# Minibinder swaps against a CYTH domain-containing protein

The target was a CYTH domain-containing protein from a marine sediment metagenome.

Target sequence: MKFKLNLAERLTLLNLIPKENNFSTLRIIRKFTKELGISDGEYKEFDIVQEGEKITWNVERGLKEKEFEIGEVANQLIVTALEKLDTDKKLEQVHFTIYEKFVKTEKE

Starting binder sequence: MSKMSKLKKVAEKIAEKAAKSGEASISLSELRELVREFGGINEKEMFKKLMEYVQEALYELRNQ

The predicted pose of the binder on its target:
């Protein structure tokens, strides 16, 4: 399935994915983690400049959404993690939009 | 205090300023302090992690 995700949503997903699983699933998690991380090309888009002791960058690039292909196993892991947070009453504002994209859309 | 708590606090301060201007900044001395306190990663890795936390904080501020 294809999802439009900004940088904050990508990073939130990376923090949700379980760190422990069987080998086959960890291999999928490893690939998923690499694909959602900031690529070297994306870092160039942030206009990182060092002038003496000061480093500056443009944050507006990270607000733009990019499209990602999420495989069935990764999607299930994400949905399971979000539903557990909901059940445990641990959802936070940072989860709001990915809960809508992954859980509410799937329910329809 | 945890290593992640300090990084998050620094990122939140940077994001608050960047929300007004669209530009984030950190000094090399602040970055090196984070590297030393966090341990186990170099300056480039720490900077990437900081950028990620700044984006998370900025997103929360703009999607109130």
């Amino acid at each position: 399935m294809k999802f439009k995700l900004n940088l904050a949503e990508r990073l939130t997903l990376l923090n949700l994915i379980p760190k422990e699983n069987n080998f086959s699933t960890l291999r999928i998690i490893r690939k998923f983690t690499k694909e959602l991380g900031i690529s070297d090309g994306e870092y160039k888009e942030f206009d990182i400049v060092q002038e003496g002791e000061k480093i500056t960058w443009n944050v507006e690039r990270g607000l733009k959404e990019k499209e990602f292909e999420i495989g069935e196993v990764a999607n299930q892991l994400i949905v399971t993690a979000l539903e557990k947070l909901d059940t445990d009453k641990k959802l936070e504002q940072v989860h709001f939009t990915i809960y809508e994209k992954f859980v509410k859309t799937e329910k329809e | 205090m945890s290593k992640m708590s300090k990084l998050k606090k620094v990122a939140e301060k940077i994001a608050e300023k960047a929300a007004k201007s669209g530009e984030a900044s950190i000094s090399l001395s602040e970055l090196r302090e984070l590297v030393r306190e966090f341990g186990g990663i170099n300056e480039k890795e720490m900077f990437k992690k900081l950028m990620e936390y700044v984006q998370e904080a900025l997103y929360e501020l703009r999607n109130q």

All structures and binding outcomes here were predicted by computer, and none was measured.

## Early in binder helix 3

The first design swapped F to Y at position 47 of the binder, where F47 lay against the target's I48, I55 and W57. Predicted affinity came out lower than for the parent sequence. No reliable pose emerged, so the cause was uncertain, though an added hydroxyl may have suited this nonpolar patch poorly.

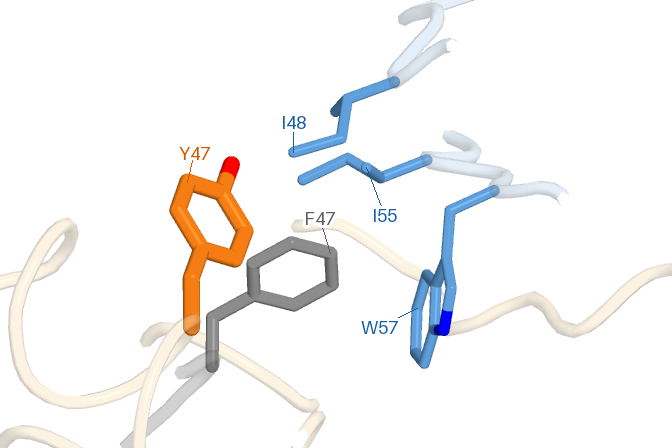
F to Y at position 47 near target I48, I55 and W57, with the old side chain gray, the new one orange and target residues blue. Dashes in these pictures mark polar contacts in a single prediction; the description keeps to bonds found in a majority of the models.

Next came K to I at position 48, where the lysine formed a salt bridge with target D40 and rested on Y43. With this swap in the parent sequence, modelled binding held steady. Isoleucine kept the Y43 contact without the bridge, suggesting that the charge was dispensable at this stage.

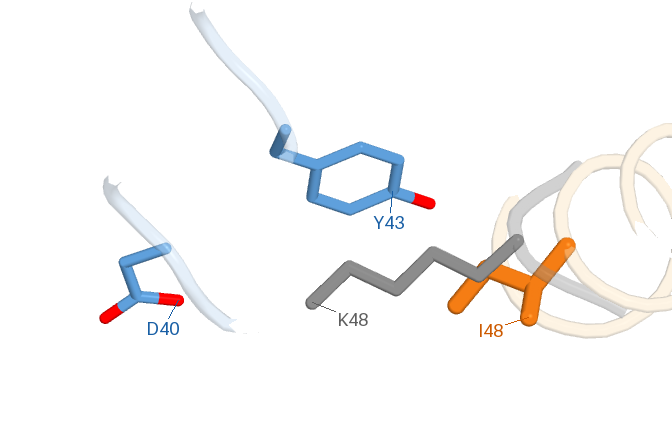
K to I at position 48, with target D40 and Y43.

F to I at position 47 again replaced the ring lying on target I48, I55 and W57. Against the parent sequence, predicted binding was judged equivalent. Isoleucine only grazed I48 and I55, so the ring's packing apparently was not essential.

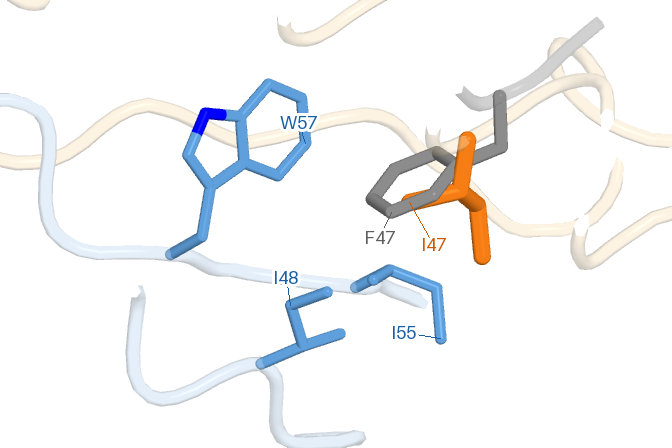
F to I at position 47, with target I48, I55 and W57.

## The paired strands and binder position 55

S to D at position 25 changed a residue in the binder's strand that touched target K54 and T56. Computed affinity was essentially unchanged. Aspartate kept both contacts but formed no salt bridge with K54, so its charge seemed to add little.

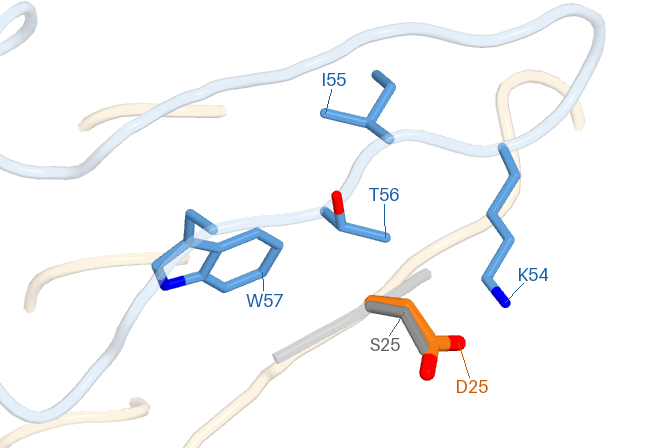
S to D at position 25, with target K54 through W57.

In helix 3, Q to F at position 55 removed a glutamine that touched target L7 and F46 and hydrogen-bonded to the backbone of V59. Predicted binding stayed level. The ring lay against L7, F46, V59 and G62, and this broader packing may have offset the missing hydrogen bond.

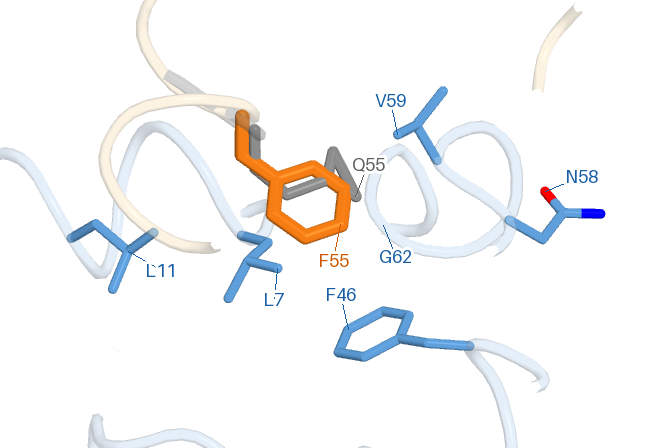
Q to F at position 55, with target L7, F46, V59 and G62 among the residues shown.

I to W at position 26 altered a strand residue that shared a backbone hydrogen bond with target I55 and leaned on W57. This design was predicted to bind worse than the parent sequence. Its pose could not be placed with confidence, but the bulky indole may have crowded the paired strands.

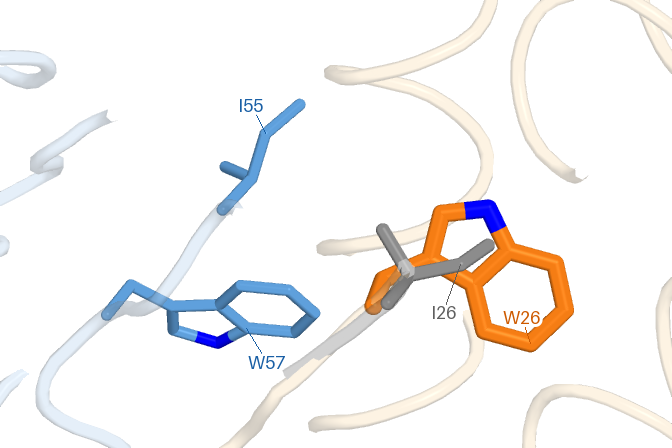
I to W at position 26, with target I55 and W57.

S to Q at position 25 lengthened the side chain beside target K54 and T56. Expected affinity remained about the same. Glutamine touched the same residues, and changes elsewhere, including a new hydrogen bond from binder E56 to target N15, brought no net benefit.

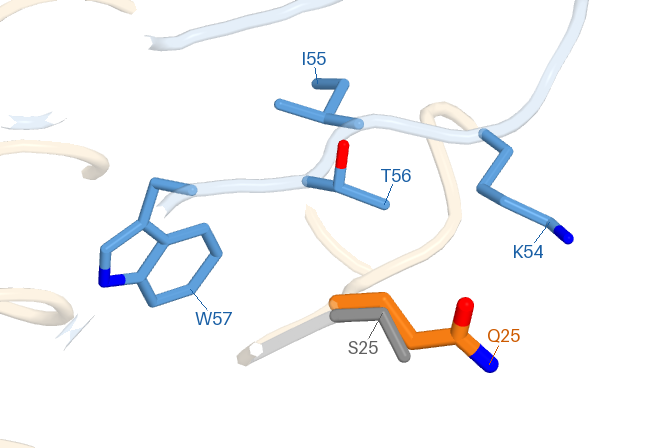
S to Q at position 25, with target K54 through W57.

S to V at position 25 put a nonpolar group next to target K54 and T56. Modelled binding again held steady, so the starting binder remained the parent sequence. Valine kept both contacts. The tolerance for such different side chains suggested that this stretch of strand relied mainly on its backbone.

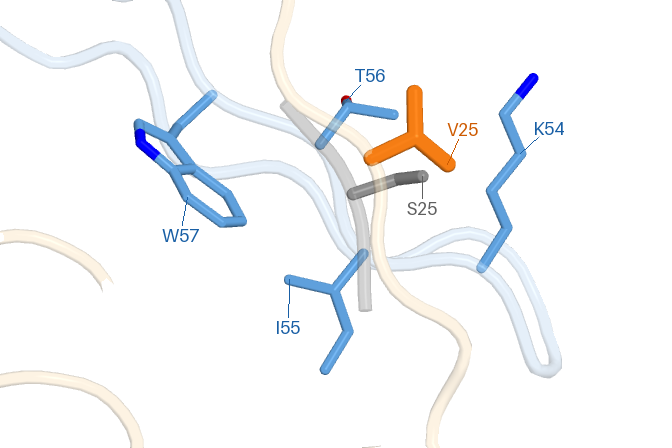
S to V at position 25, with target K54 through W57.

## Binder helix 3 and the target's helices

F to L at position 47 was another swap of the ring against target I48, I55 and W57. Its predicted binding was judged better, and this design became the parent sequence. Leucine kept I48 and W57 and exchanged I55 for Y43, while binder K44 gained a salt bridge with target D40 and contact with Y43. Leucine's shape may have seated the helix better than the aromatic rings or isoleucine did, even though binder E45 now lay near the like-charged D40.

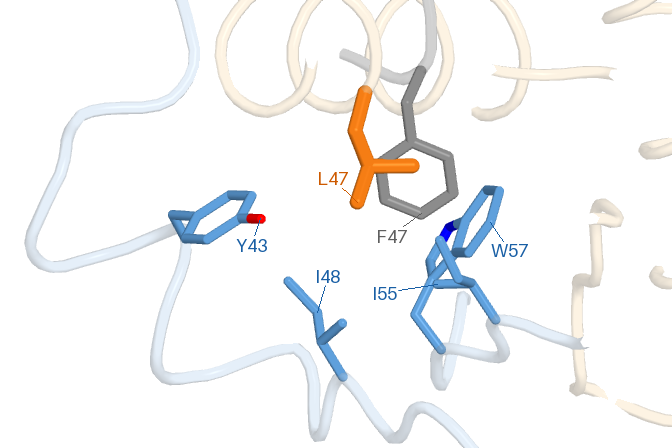
F to L at position 47, with target Y43, I48, I55 and W57.

Q to D at position 55 replaced a glutamine that, in the new parent sequence, touched target L7 and hydrogen-bonded to the V59 backbone. Predicted affinity fell sharply. Aspartate touched L7 and G62 but lost that bond, and binder R62 lost its salt bridge with target E60. A short, charged side chain was probably costly in these largely nonpolar surroundings.

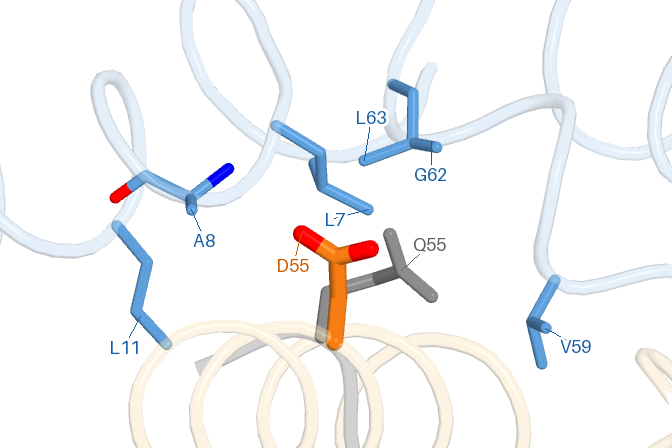
Q to D at position 55, with target L7, V59 and G62 among the residues shown.

K to R at position 44 changed the lysine now bridging to target D40 and resting on Y43. Computed binding was about level with the parent sequence. Arginine preserved both interactions, as might be expected of another long, positive side chain.

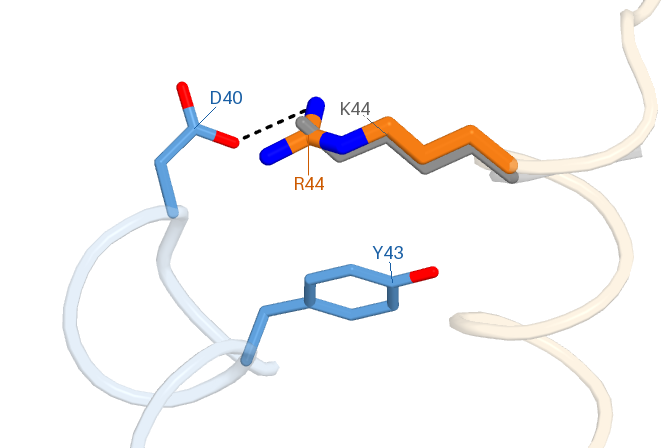
K to R at position 44, with target D40 and Y43.

Q to V at position 55 again removed the glutamine linking target L7 and the V59 backbone. Modelled binding was judged worse. Valine touched L7 and A8, and the bridge from binder R62 to target E60 disappeared. Like aspartate, it seemed too short to reach V59, which glutamine and, in the earlier parent sequence, phenylalanine both did.

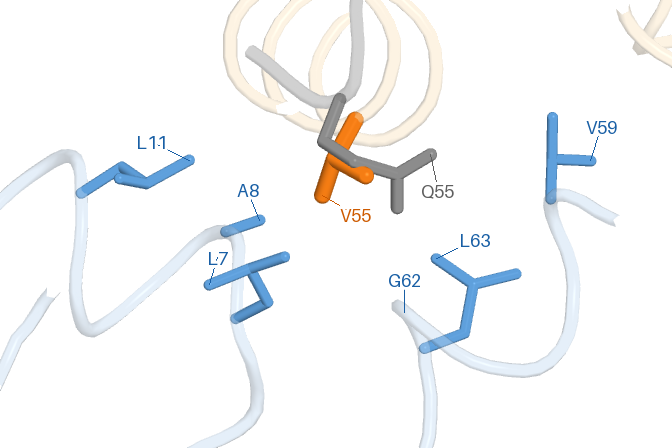
Q to V at position 55, with target L7, A8 and V59 among the residues shown.

K to F at position 44 exchanged the lysine on target D40 and Y43 for an aromatic ring. Predicted affinity came out lower. The ring found no lasting target contact, and binder L47 shifted from Y43 to I55. Given arginine's result, losing the positive partner for D40 was a likely cause.

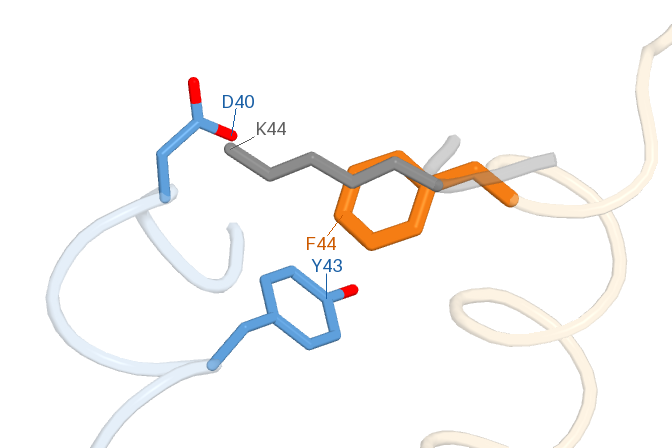
K to F at position 44, with target D40 and Y43.

E to Q at position 52 neutralized a glutamate that touched target L11, G37 and I38 and hydrogen-bonded to the I38 backbone. Predicted binding improved greatly, and this design, which retained L47, became the parent sequence. Glutamine hydrogen-bonded to the backbone of L7 and L36 and lay against L7 and L11. Nearby, binder Y53, Q55 and E56 gained contacts with target L11, G62 and V94, respectively. An amide can donate hydrogen bonds to backbone carbonyls, which a carboxylate cannot, and was probably also easier to bury among leucines.

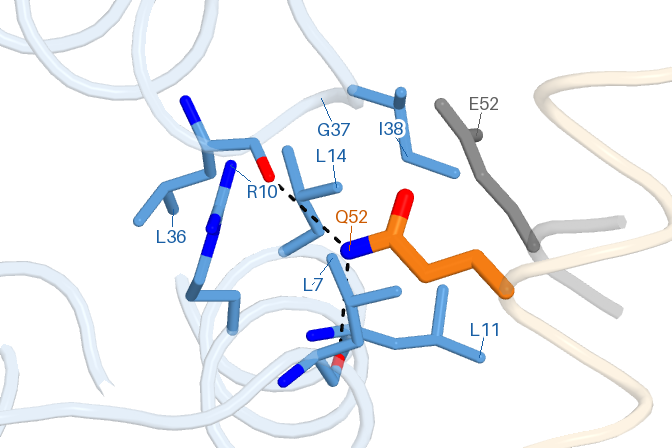
E to Q at position 52, with target L7, L11, L36 and I38 among the residues shown.

K to H at position 48 replaced a lysine that by now hydrogen-bonded to the target's I38 backbone, touched I38 and Y43, and bridged to D40. Predicted binding was judged far worse than for the parent sequence. Histidine still touched I38 and Y43 and hydrogen-bonded to Y43, but the I38 backbone bond vanished, as did the D40 bridges from both binder positions 48 and 44. Since isoleucine had been tolerated earlier, the lysine may have mattered more in this parent sequence, or histidine may have fitted especially poorly.

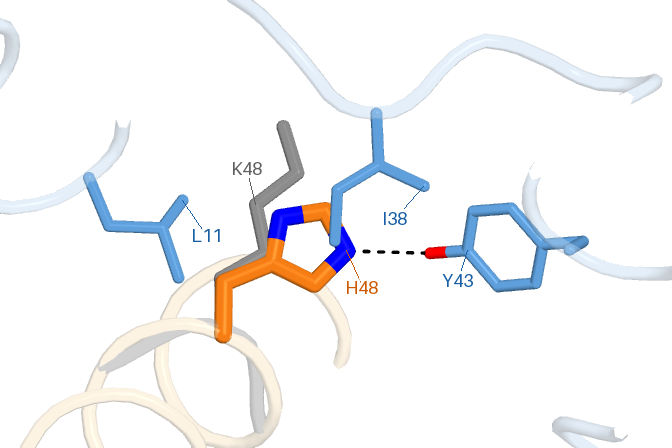
K to H at position 48, with target L11, I38 and Y43 and the old binder overlaid on the new pose.

## Binder strand 1

E to T at position 23 changed a glutamate lying against target T56. Expected affinity was about unchanged, and the swap was not kept. Threonine maintained the contact, suggesting that the negative charge contributed little.

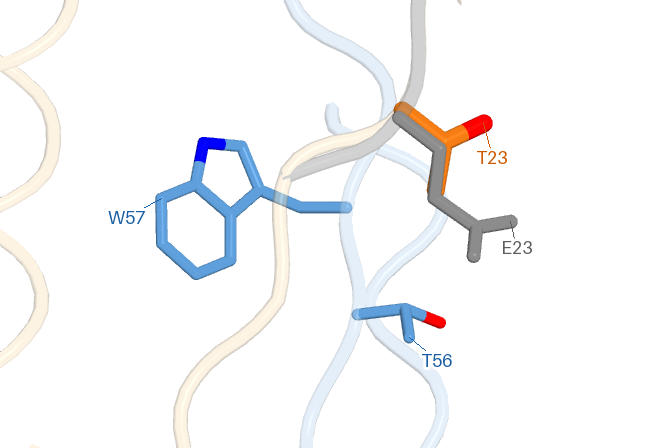
E to T at position 23, with target T56 and W57.

## The resulting interface

The best design combined F to L at position 47 with E to Q at position 52. It was predicted to bind far better than the starting binder, with a confidently modelled interface.

Final binder sequence: MSKMSKLKKVAEKIAEKAAKSGEASISLSELRELVREFGGINEKEMLKKLMQYVQEALYELRNQ

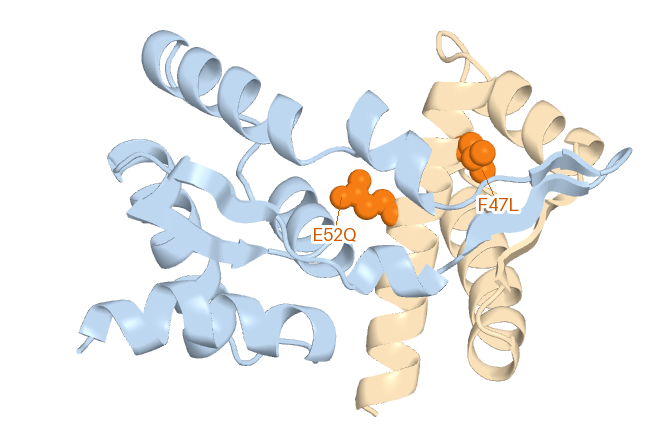
The whole final complex, with the target pale blue, the binder pale orange and the side chains that differ from the start as orange spheres.

The predictions favored a binder whose G22, A24, I26 and L28 paired through their backbones with target V59, W57, I55 and E53. Binder I14, M51 and V54 helped cover target W57, although they were never varied. Positions 23 and 25 tolerated the swaps tried, whereas tryptophan at 26 was disfavored.

Along binder helix 3, the models preferred leucine at 47 against target Y43, I48 and W57, and a neutral amide at 52 to bond with the L7 and L36 backbone. They also favored lysine or arginine at 44 and lysine at 48 near target D40, and a side chain at 55 long enough to reach target V59. They argued against tyrosine at 47, phenylalanine at 44, histidine at 48, glutamate at 52, and aspartate or valine at 55.